# Designing a nanobody against a BrnT family toxin

The surface this nanobody covers on its target, a bacterial BrnT family toxin, takes in part of a β-sheet, a glycine-rich loop leading into it, and a helix near the C-terminus. It offers a mix of hydrophobic side chains, polar side chains and exposed backbone.

Target sequence: MKLEWDAAKAALNLQKHGVAFEDATRVFLDGGRIESYDGREAYGEDRWATIGQVYTAVLYVVYTVRHEDTIRIISARRALSHEQKQYREANA

Starting nanobody: QLQLVESGGGLVQAGGSMRLSCAASRNIGDYQMGWHRQAPGKQRELVAKIGFISIYYADSVKGRFTISRDNTKNTVYLQMNSLKVEDTAVYYCAAFDLGRFETYWGQGTQVTVSS

The predicted pose of the binder on its target:
């Protein structure tokens, strides 16, 4: 599995959400993470969301799956309270 | 509402095999599906999970259990091989809908592994 992102989007995400994409990549190491289909973009690119733990935080990460098992991170933020509740339920 | 019904549980000898099924009341292609278990006096634990791009197994079952799905039959399976007494539990099927923040659970099926 390879990870990639747009450097400009990563900088905006850090400014807006306080989450570095480098740290967000660790969400994929969380076996307890939950994932969902987020929709299909106009160019046929599917978007996915995952909720998982990174260090002491629970994050909500949006990504696409590219060629050859490459994951492209689109956005990352801390999970909202109801998202954190769903994460806990999925791991109980 | 999505309804989940587990089947295939029962009594099996240690070292044996068993296959659990989870039938869903509608299309499961948009859900992350999982198997959880609860042994007597223990907290429920995640056993295996099948998502859109990944499959997860708890360390205690890795190499022995296999999760799979058949979206045309709206069914999720758990193939359990090399069963141990420690695998004795009620096994629950679960579906996770992140978009609606809903979690759906089956009623469970008992698996008992005798020595």
């Amino acid at each position: 599995m390879k990870l990639e992102w747009d450097a400009a989007k990563a900088a905006l995400n850090l400014q807006k959400h306080g989450v570095a994409f480098e740290d967000a990549t660790r969400v994929f190491l969380d076996g307890g993470r939950i994932e969902s289909y987020d929709g299909r973009e106009a160019y046929g690119e599917d978007r996915w969301a995952t909720i998982g733990q990174v260090y002491t935080a629970v994050l909500y990460v949006v990504y696409t799956v590219r060629h050859e098992d490459t994951i492209r991170i689109i956005s990352a933020r801390r999970a909202l309270s109801h998202e954190q509740k769903q994460y806990r339920e999925a791991n109980a | 509402q999505l309804q989940l019904v587990e089947s295939g549980g029962g009594l099996v000898q240690a070292g044996g095999s068993m296959r659990l099924s989870c039938a869903a009341s509608r299309n499961i292609g948009d859900y992350q599906m999982g198997w959880h278990r609860q042994a007597p006096g223990k907290q429920r634990e995640l056993v295996a999970k099948i998502g859109f791009i990944s499959i997860y197994y708890a360390d205690s079952v890795k190499g022995r259990f296999t999760i799979s799905r058949d979206n045309t039959k709206n069914t999720v399976y758990l193939q359990m091989n090399s069963l141990k007494v420690e695998d004795t539990a009620v096994y629950y099927c679960a579906a996770f809908d992140l978009g609606r923040f809903e979690t759906y659970w089956g009623q469970g099926t008992q698996v008992t592994v005798s020595s």

Residues are numbered sequentially along each chain, not by an antibody scheme. All structures and outcomes here are computed rather than measured. Each variant makes one replacement in the best binder so far, the incumbent, and is compared with it.

## 1. D97Q

What happens when D97Q puts a longer, neutral side chain into the binder's CDR3?

Prediction: A loss, so the starting design stays. D97 hydrogen-bonds through its backbone to target Q86, whereas the variant cannot be placed reliably on the target. Glutamine has the same backbone, so that bond alone does not explain the result. The aspartate may help shape the loop.

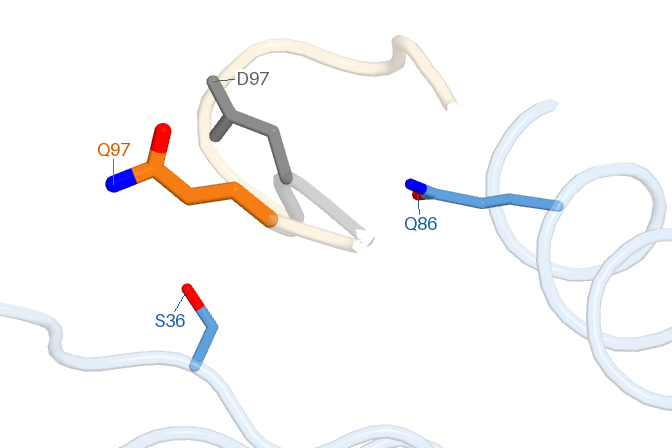
D97Q near target S36 and Q86, with the old side chain gray, the new one orange and target residues blue. Dashes in these pictures mark polar contacts in a single prediction; a bond that most other predictions lack is treated as absent in the text.

## 2. G99H

How does CDR3 respond when G99H adds a side chain where there was none?

Prediction: The variant shows a loss and is dropped. G99 only grazes target S36, and with histidine the binding arrangement becomes uncertain. Glycine's small size or flexibility may matter in this design.

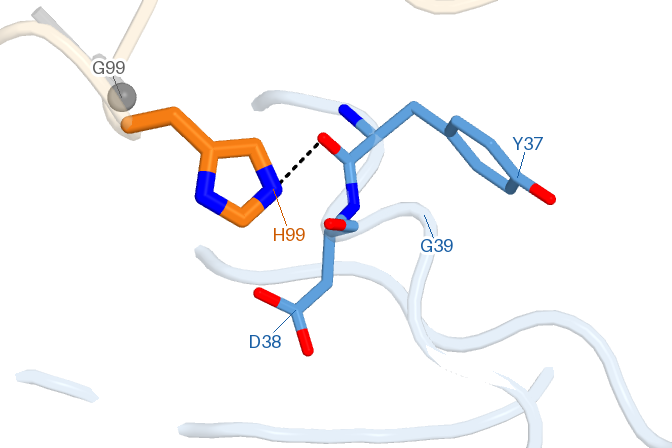
G99H beside target Y37, D38 and G39.

## 3. F101L

What follows from F101L, which trades a CDR3 aromatic ring for a smaller hydrophobic group?

Prediction: Little change, and F101 stays. Phenylalanine rests against H82 and E83 of the target, while leucine keeps only H82. Binder Q32 also stops packing against target E35, and binder I53 against target I71. These contacts appear dispensable here.

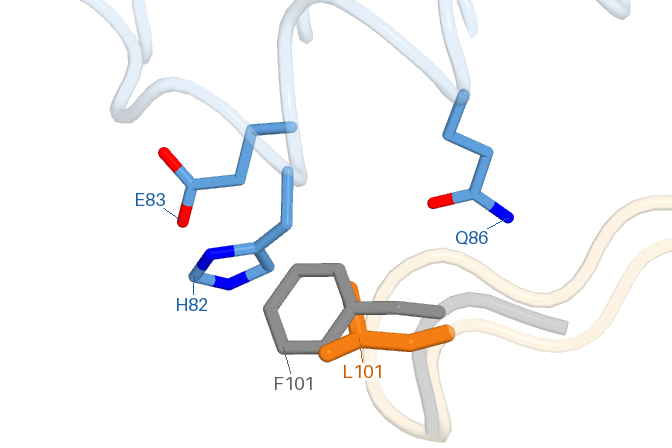
F101L with target H82, E83 and Q86.

## 4. F52R

F52R exchanges a ring in CDR2 for a long, positively charged side chain. What is the effect?

Prediction: A large gain, making this variant the incumbent. Both residues hydrogen-bond through their backbone to target E35. Phenylalanine lies against target E35, S36 and W48, while arginine lies against W48 and V65. Elsewhere, binder H36 gains contact with target A90, and binder F96 with target Q86 and E89.

Arginine's hydrocarbon stem can cover hydrophobic residues while its charge may suit the acidic surroundings, although no salt bridge is seen. The distant contacts suggest that the nanobody also settles more closely against the helix.

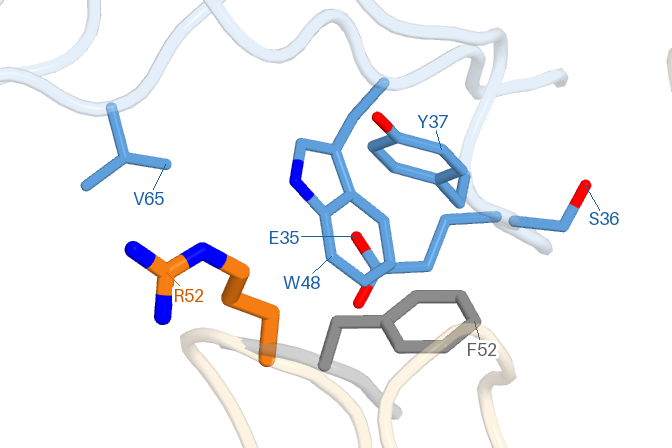
F52R among target E35, S36, Y37, W48 and V65.

## 5. L98I

Does moving a side-chain branch, with L98I in CDR3, make a difference?

Prediction: Essentially none, so L98 remains. Leucine nestles against target I34, E35, A49, T50 and I51, with its backbone bonded to target S36. Isoleucine keeps all of this and reaches target Y60, while binder F96 loses contact with target Q86. This largely hydrophobic patch seems to accept either isomer.

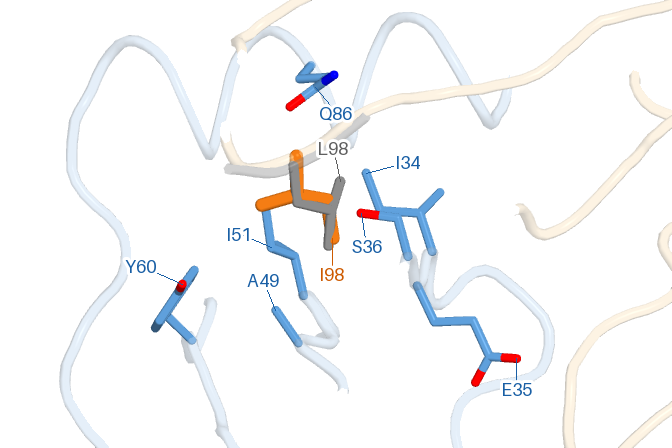
L98I beside target I34, E35, S36, A49, I51 and Y60.

## 6. Y56H

What does a smaller, more polar ring do in CDR2, as in Y56H?

Prediction: It brings a large loss, and Y56 is kept. Both rings sit against target G31, but in the variant binder F96 parts from target Q86 and E89. Glycine leaves its backbone open to a flat ring, and tyrosine's broader face may steady the nanobody there in a way that supports the distant helix contacts.

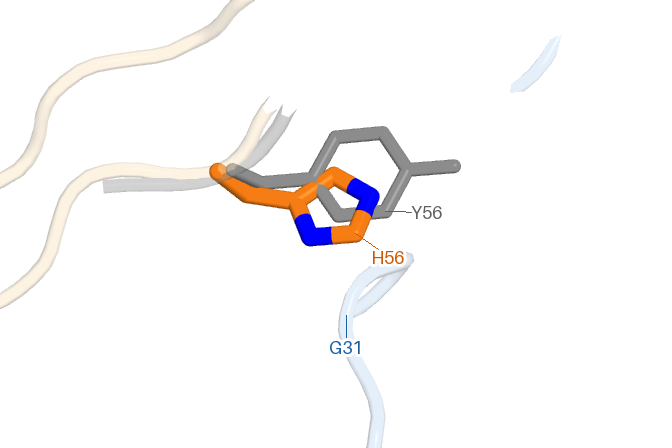
Y56H next to target G31.

## 7. Q32N

Q32N shortens a CDR1 amide side chain by one carbon. How does the design fare?

Prediction: A loss, leaving the incumbent in place. Q32 hydrogen-bonds to the backbone of target R33, and both packs against and pairs backbones with target E35. The variant docks differently, with N32 touching target L14 and bonding to the backbone of target G18. Asparagine may be too short to sustain the original arrangement.

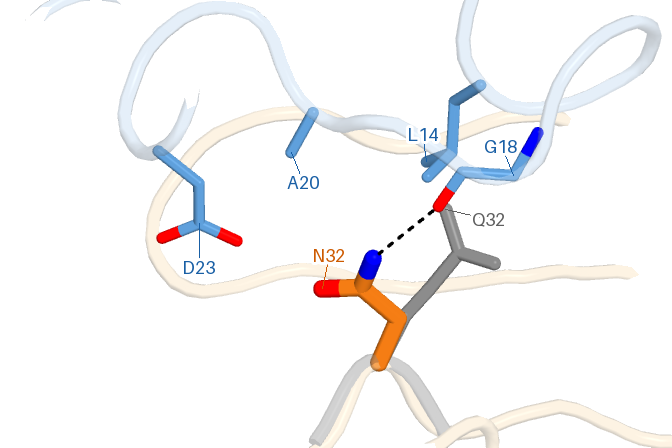
Q32N near target L14, G18, A20 and D23, with the old binder laid onto the new pose.

## 8. I53D

What comes of placing a negative charge in CDR2 with I53D?

Prediction: A large loss follows, and I53 stays. Isoleucine contacts the hydrophobic F28 and I71 of the target, while the aspartate variant finds no dependable fit. Burying a carboxylate against such residues would cost it its water without offering a polar partner, which probably explains the result.

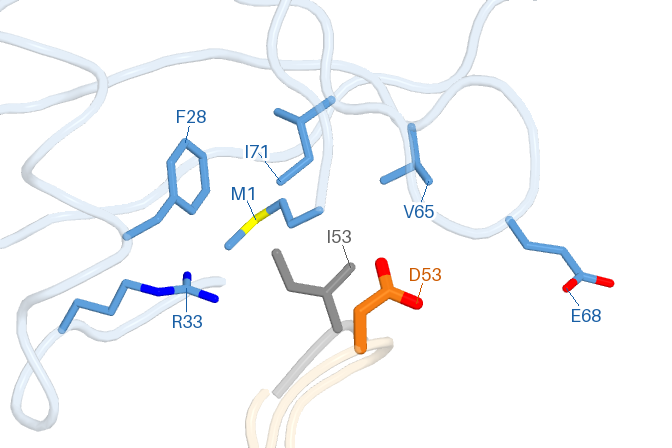
I53D near target F28, R33, V65 and I71, with the variant laid onto the earlier design's pose.

## 9. G99H

How does G99H in CDR3 behave now that the incumbent carries R52?

Prediction: No appreciable change, so glycine is retained. G99 brushes target S36 and Y60, and histidine makes similarly faint contact with target S36, Y37 and D38. The same replacement gave a predicted loss before F52R, so its effect depends on the rest of the binder.

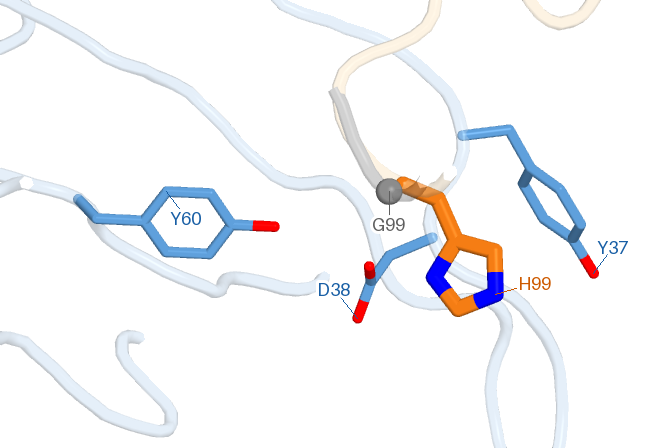
G99H with target Y37, D38 and Y60.

## 10. L98Y

What happens when L98Y brings a hydroxyl-bearing ring into CDR3?

Prediction: The result is a large loss, and leucine stays. L98 fits against the sheet around target I34, A49 and I51, but the tyrosine variant has no well-defined position on the target. The ring may be too bulky for this patch, or its hydroxyl too polar.

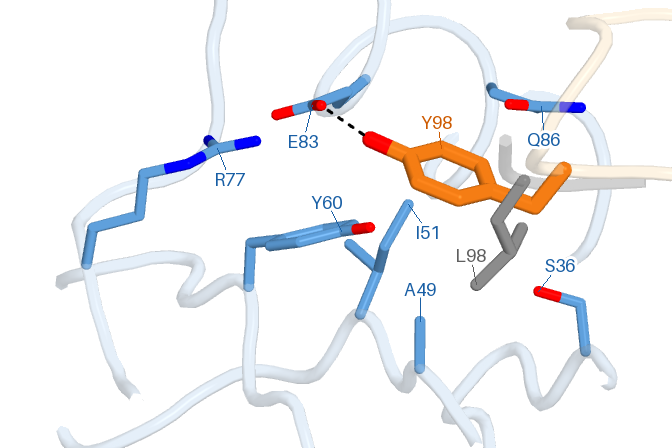
L98Y among target S36, A49, I51, Y60, R77, E83 and Q86.

## 11. E102L

E102L turns an acidic CDR3 residue into a hydrophobic one. What follows?

Prediction: A large loss, so E102 is kept. Its backbone hydrogen-bonds to target Q86, and with leucine the complex cannot be modelled with confidence. A backbone contact does not explain a side-chain preference, though glutamate may help maintain the loop's shape or solvation.

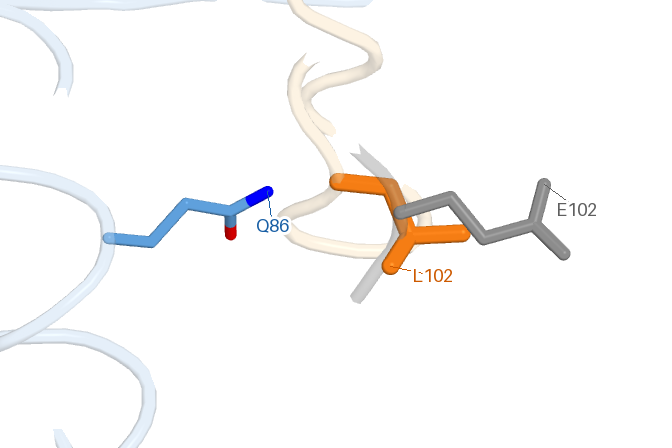
E102L near target Q86, with the variant superimposed on the earlier design's pose.

## 12. D97T

How does a short, branched, neutral side chain fare in CDR3, with D97T?

Prediction: It gives a large loss and is not carried forward. The incumbent's backbone bond from D97 to target Q86 gives way to an uncertain docking. Threonine and glutamine differ in shape but both lack the carboxylate, suggesting that this group supports the loop.

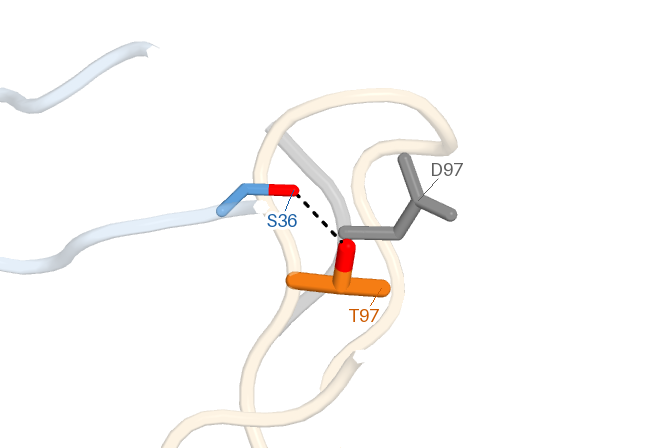
D97T beside target S36.

## 13. T103S

What is the effect of removing a methyl group from CDR3 with T103S?

Prediction: A gain, and this variant becomes the incumbent. Threonine both hydrogen-bonds to and presses against E89 on the target helix, whereas serine keeps just the bond. Without the methyl, the hydroxyl may approach the glutamate more comfortably. Less packing can accompany a better predicted interface.

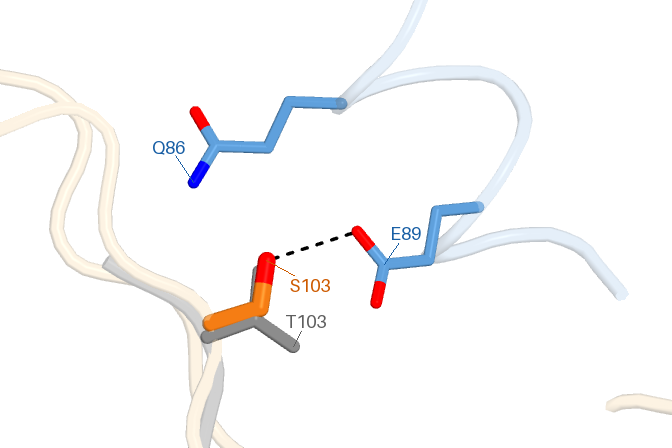
T103S with target Q86 and E89.

## 14. S103Q

What if S103Q puts a longer polar side chain at that same position?

Prediction: A large loss results, so serine stays. S103 bonds to target E89, but no trustworthy placement emerges for the variant. Glutamine can also donate hydrogen bonds, so length is the likelier problem, consistent with serine outperforming the larger threonine.

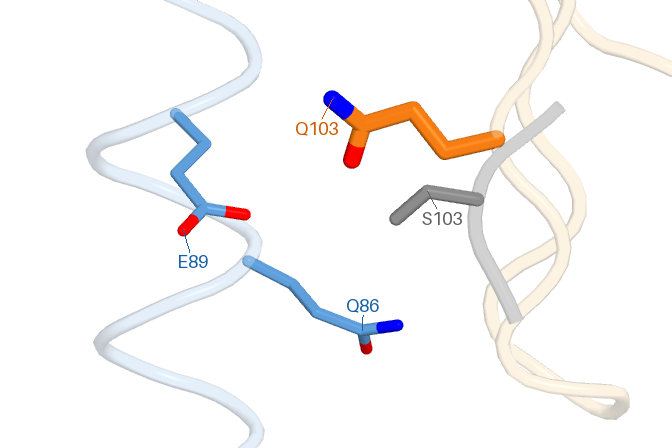
S103Q with target Q86 and E89.

## 15. L98F

How does L98F, an aromatic ring without a hydroxyl, perform in CDR3?

Prediction: It produces a large loss, and L98 remains. Leucine covers the patch around target I34, A49 and I51 and bonds through its backbone to target S36, while phenylalanine leaves the binding mode unresolved. Since isoleucine is tolerated and neither ring is, bulk or shape seems a better explanation than polarity.

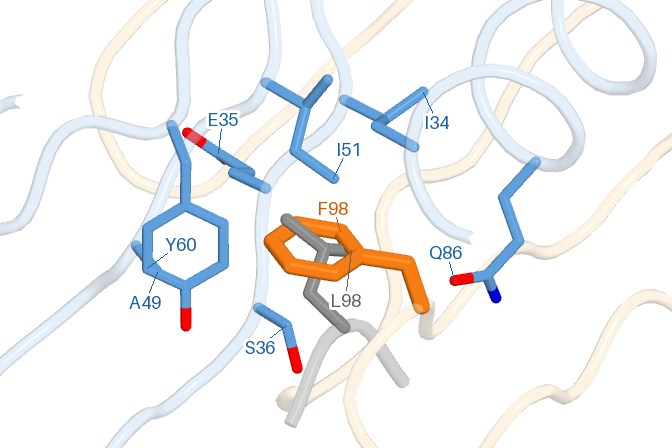
L98F among target I34, E35, S36, A49, I51 and Y60.

## 16. F101I

F101I replaces a CDR3 ring with a β-branched side chain. What does that do?

Prediction: A large loss, leaving F101 in place. In the incumbent it leans on target E83, whereas isoleucine meets target H82 and Q86. Binder F96 loses target Q86 and binder I53 loses target R33, although binder Q32 gains target I34. Leucine was tolerated, so branching near the backbone may disturb the loop, but that comparison was made in an earlier design.

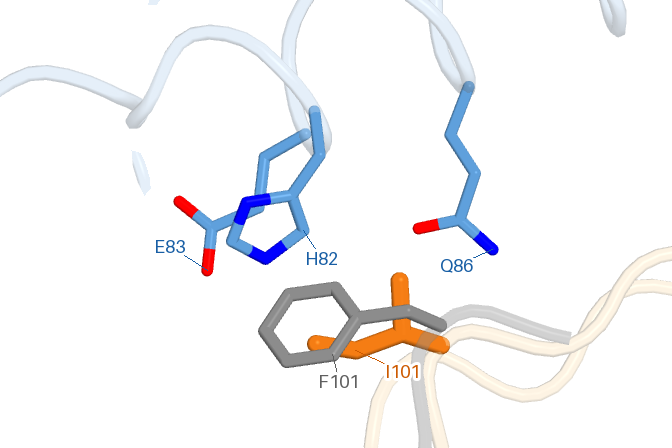
F101I beside target H82, E83 and Q86.

## 17. K49A

What happens when K49A trims a CDR2 lysine to a methyl group?

Prediction: The variant suffers a large loss and is set aside. K49 hydrogen-bonds to the backbone of target G31, G32 and R33 and lies against G32. With alanine, the nanobody has no reliable position. Lysine's ammonium group suits a cluster of backbone carbonyls and probably anchors this loop, which alanine's side chain cannot do.

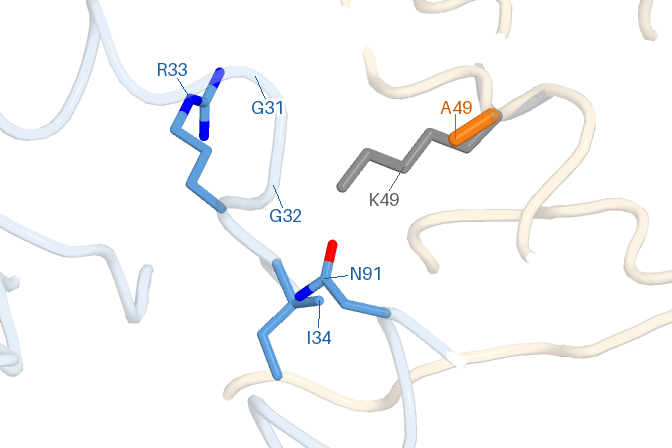
K49A near target G31, G32, R33, I34 and N91, with the variant laid onto the earlier design's pose.

## 18. K49P

How does the cyclic side chain introduced by K49P fare there?

Prediction: Another large loss, so K49 stays. Proline cannot donate lysine's hydrogen bonds to the target loop, and the docking is again uncertain. It may also strain the binder's backbone, but the alanine result suggests that losing lysine is enough.

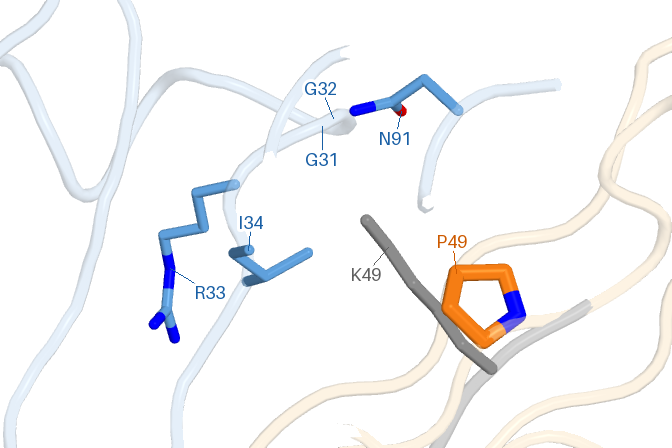
K49P near target G31, G32, R33, I34 and N91, with the variant superimposed on the earlier design's pose.

## 19. D97Q

What does D97Q do in CDR3 with both R52 and S103 present?

Prediction: A large loss, and the incumbent stands. D97 still bonds through its backbone to target Q86, and the glutamine variant again lacks a convincing fit. Predicted gains elsewhere apparently do not relieve the need for aspartate.

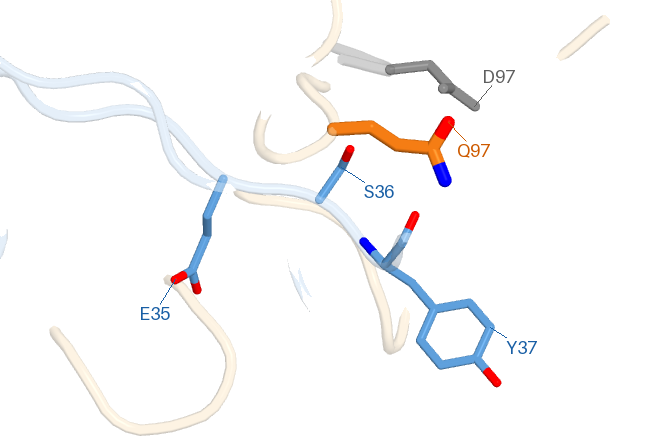
D97Q near target E35, S36 and Y37, with the variant laid onto the earlier design's pose.

## The resulting design

The best design carries F52R and T103S, which together give a large predicted gain over the start. Its interface is modelled with confidence.

Final nanobody: QLQLVESGGGLVQAGGSMRLSCAASRNIGDYQMGWHRQAPGKQRELVAKIGRISIYYADSVKGRFTISRDNTKNTVYLQMNSLKVEDTAVYYCAAFDLGRFESYWGQGTQVTVSS

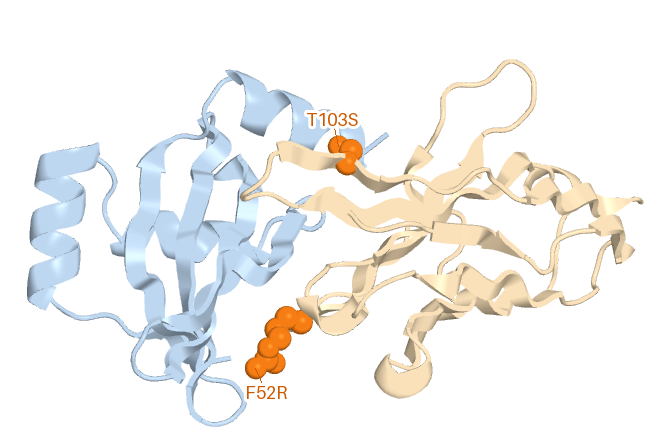
The whole final complex, with the target pale blue, the binder pale orange and the side chains from F52R and T103S as orange spheres.

## What this target wants from a binder

At the target's glycine-rich loop and the adjoining strand, the predictions favor side chains that engage exposed backbone: lysine at binder position 49, glutamine at 32 and tyrosine at 56. The smaller replacements tried there all give predicted losses.

On the sheet, they favor a medium aliphatic residue, leucine or isoleucine, at binder position 98 and a hydrophobic one at 53. Aromatic rings at 98 and aspartate at 53 are best avoided. At position 52, arginine is preferred to phenylalanine and lies against target W48 and V65.

Along the helix, they favor a small hydroxyl side chain at binder position 103, facing target E89, and disfavor a long amide. Binder F96 also packs here but is untested. Binder D97 and E102 are best kept, even though they bond to target Q86 through their backbones. At binder position 101, the predictions favor phenylalanine, or possibly leucine, over isoleucine, and at 99 they give no reason to give up glycine.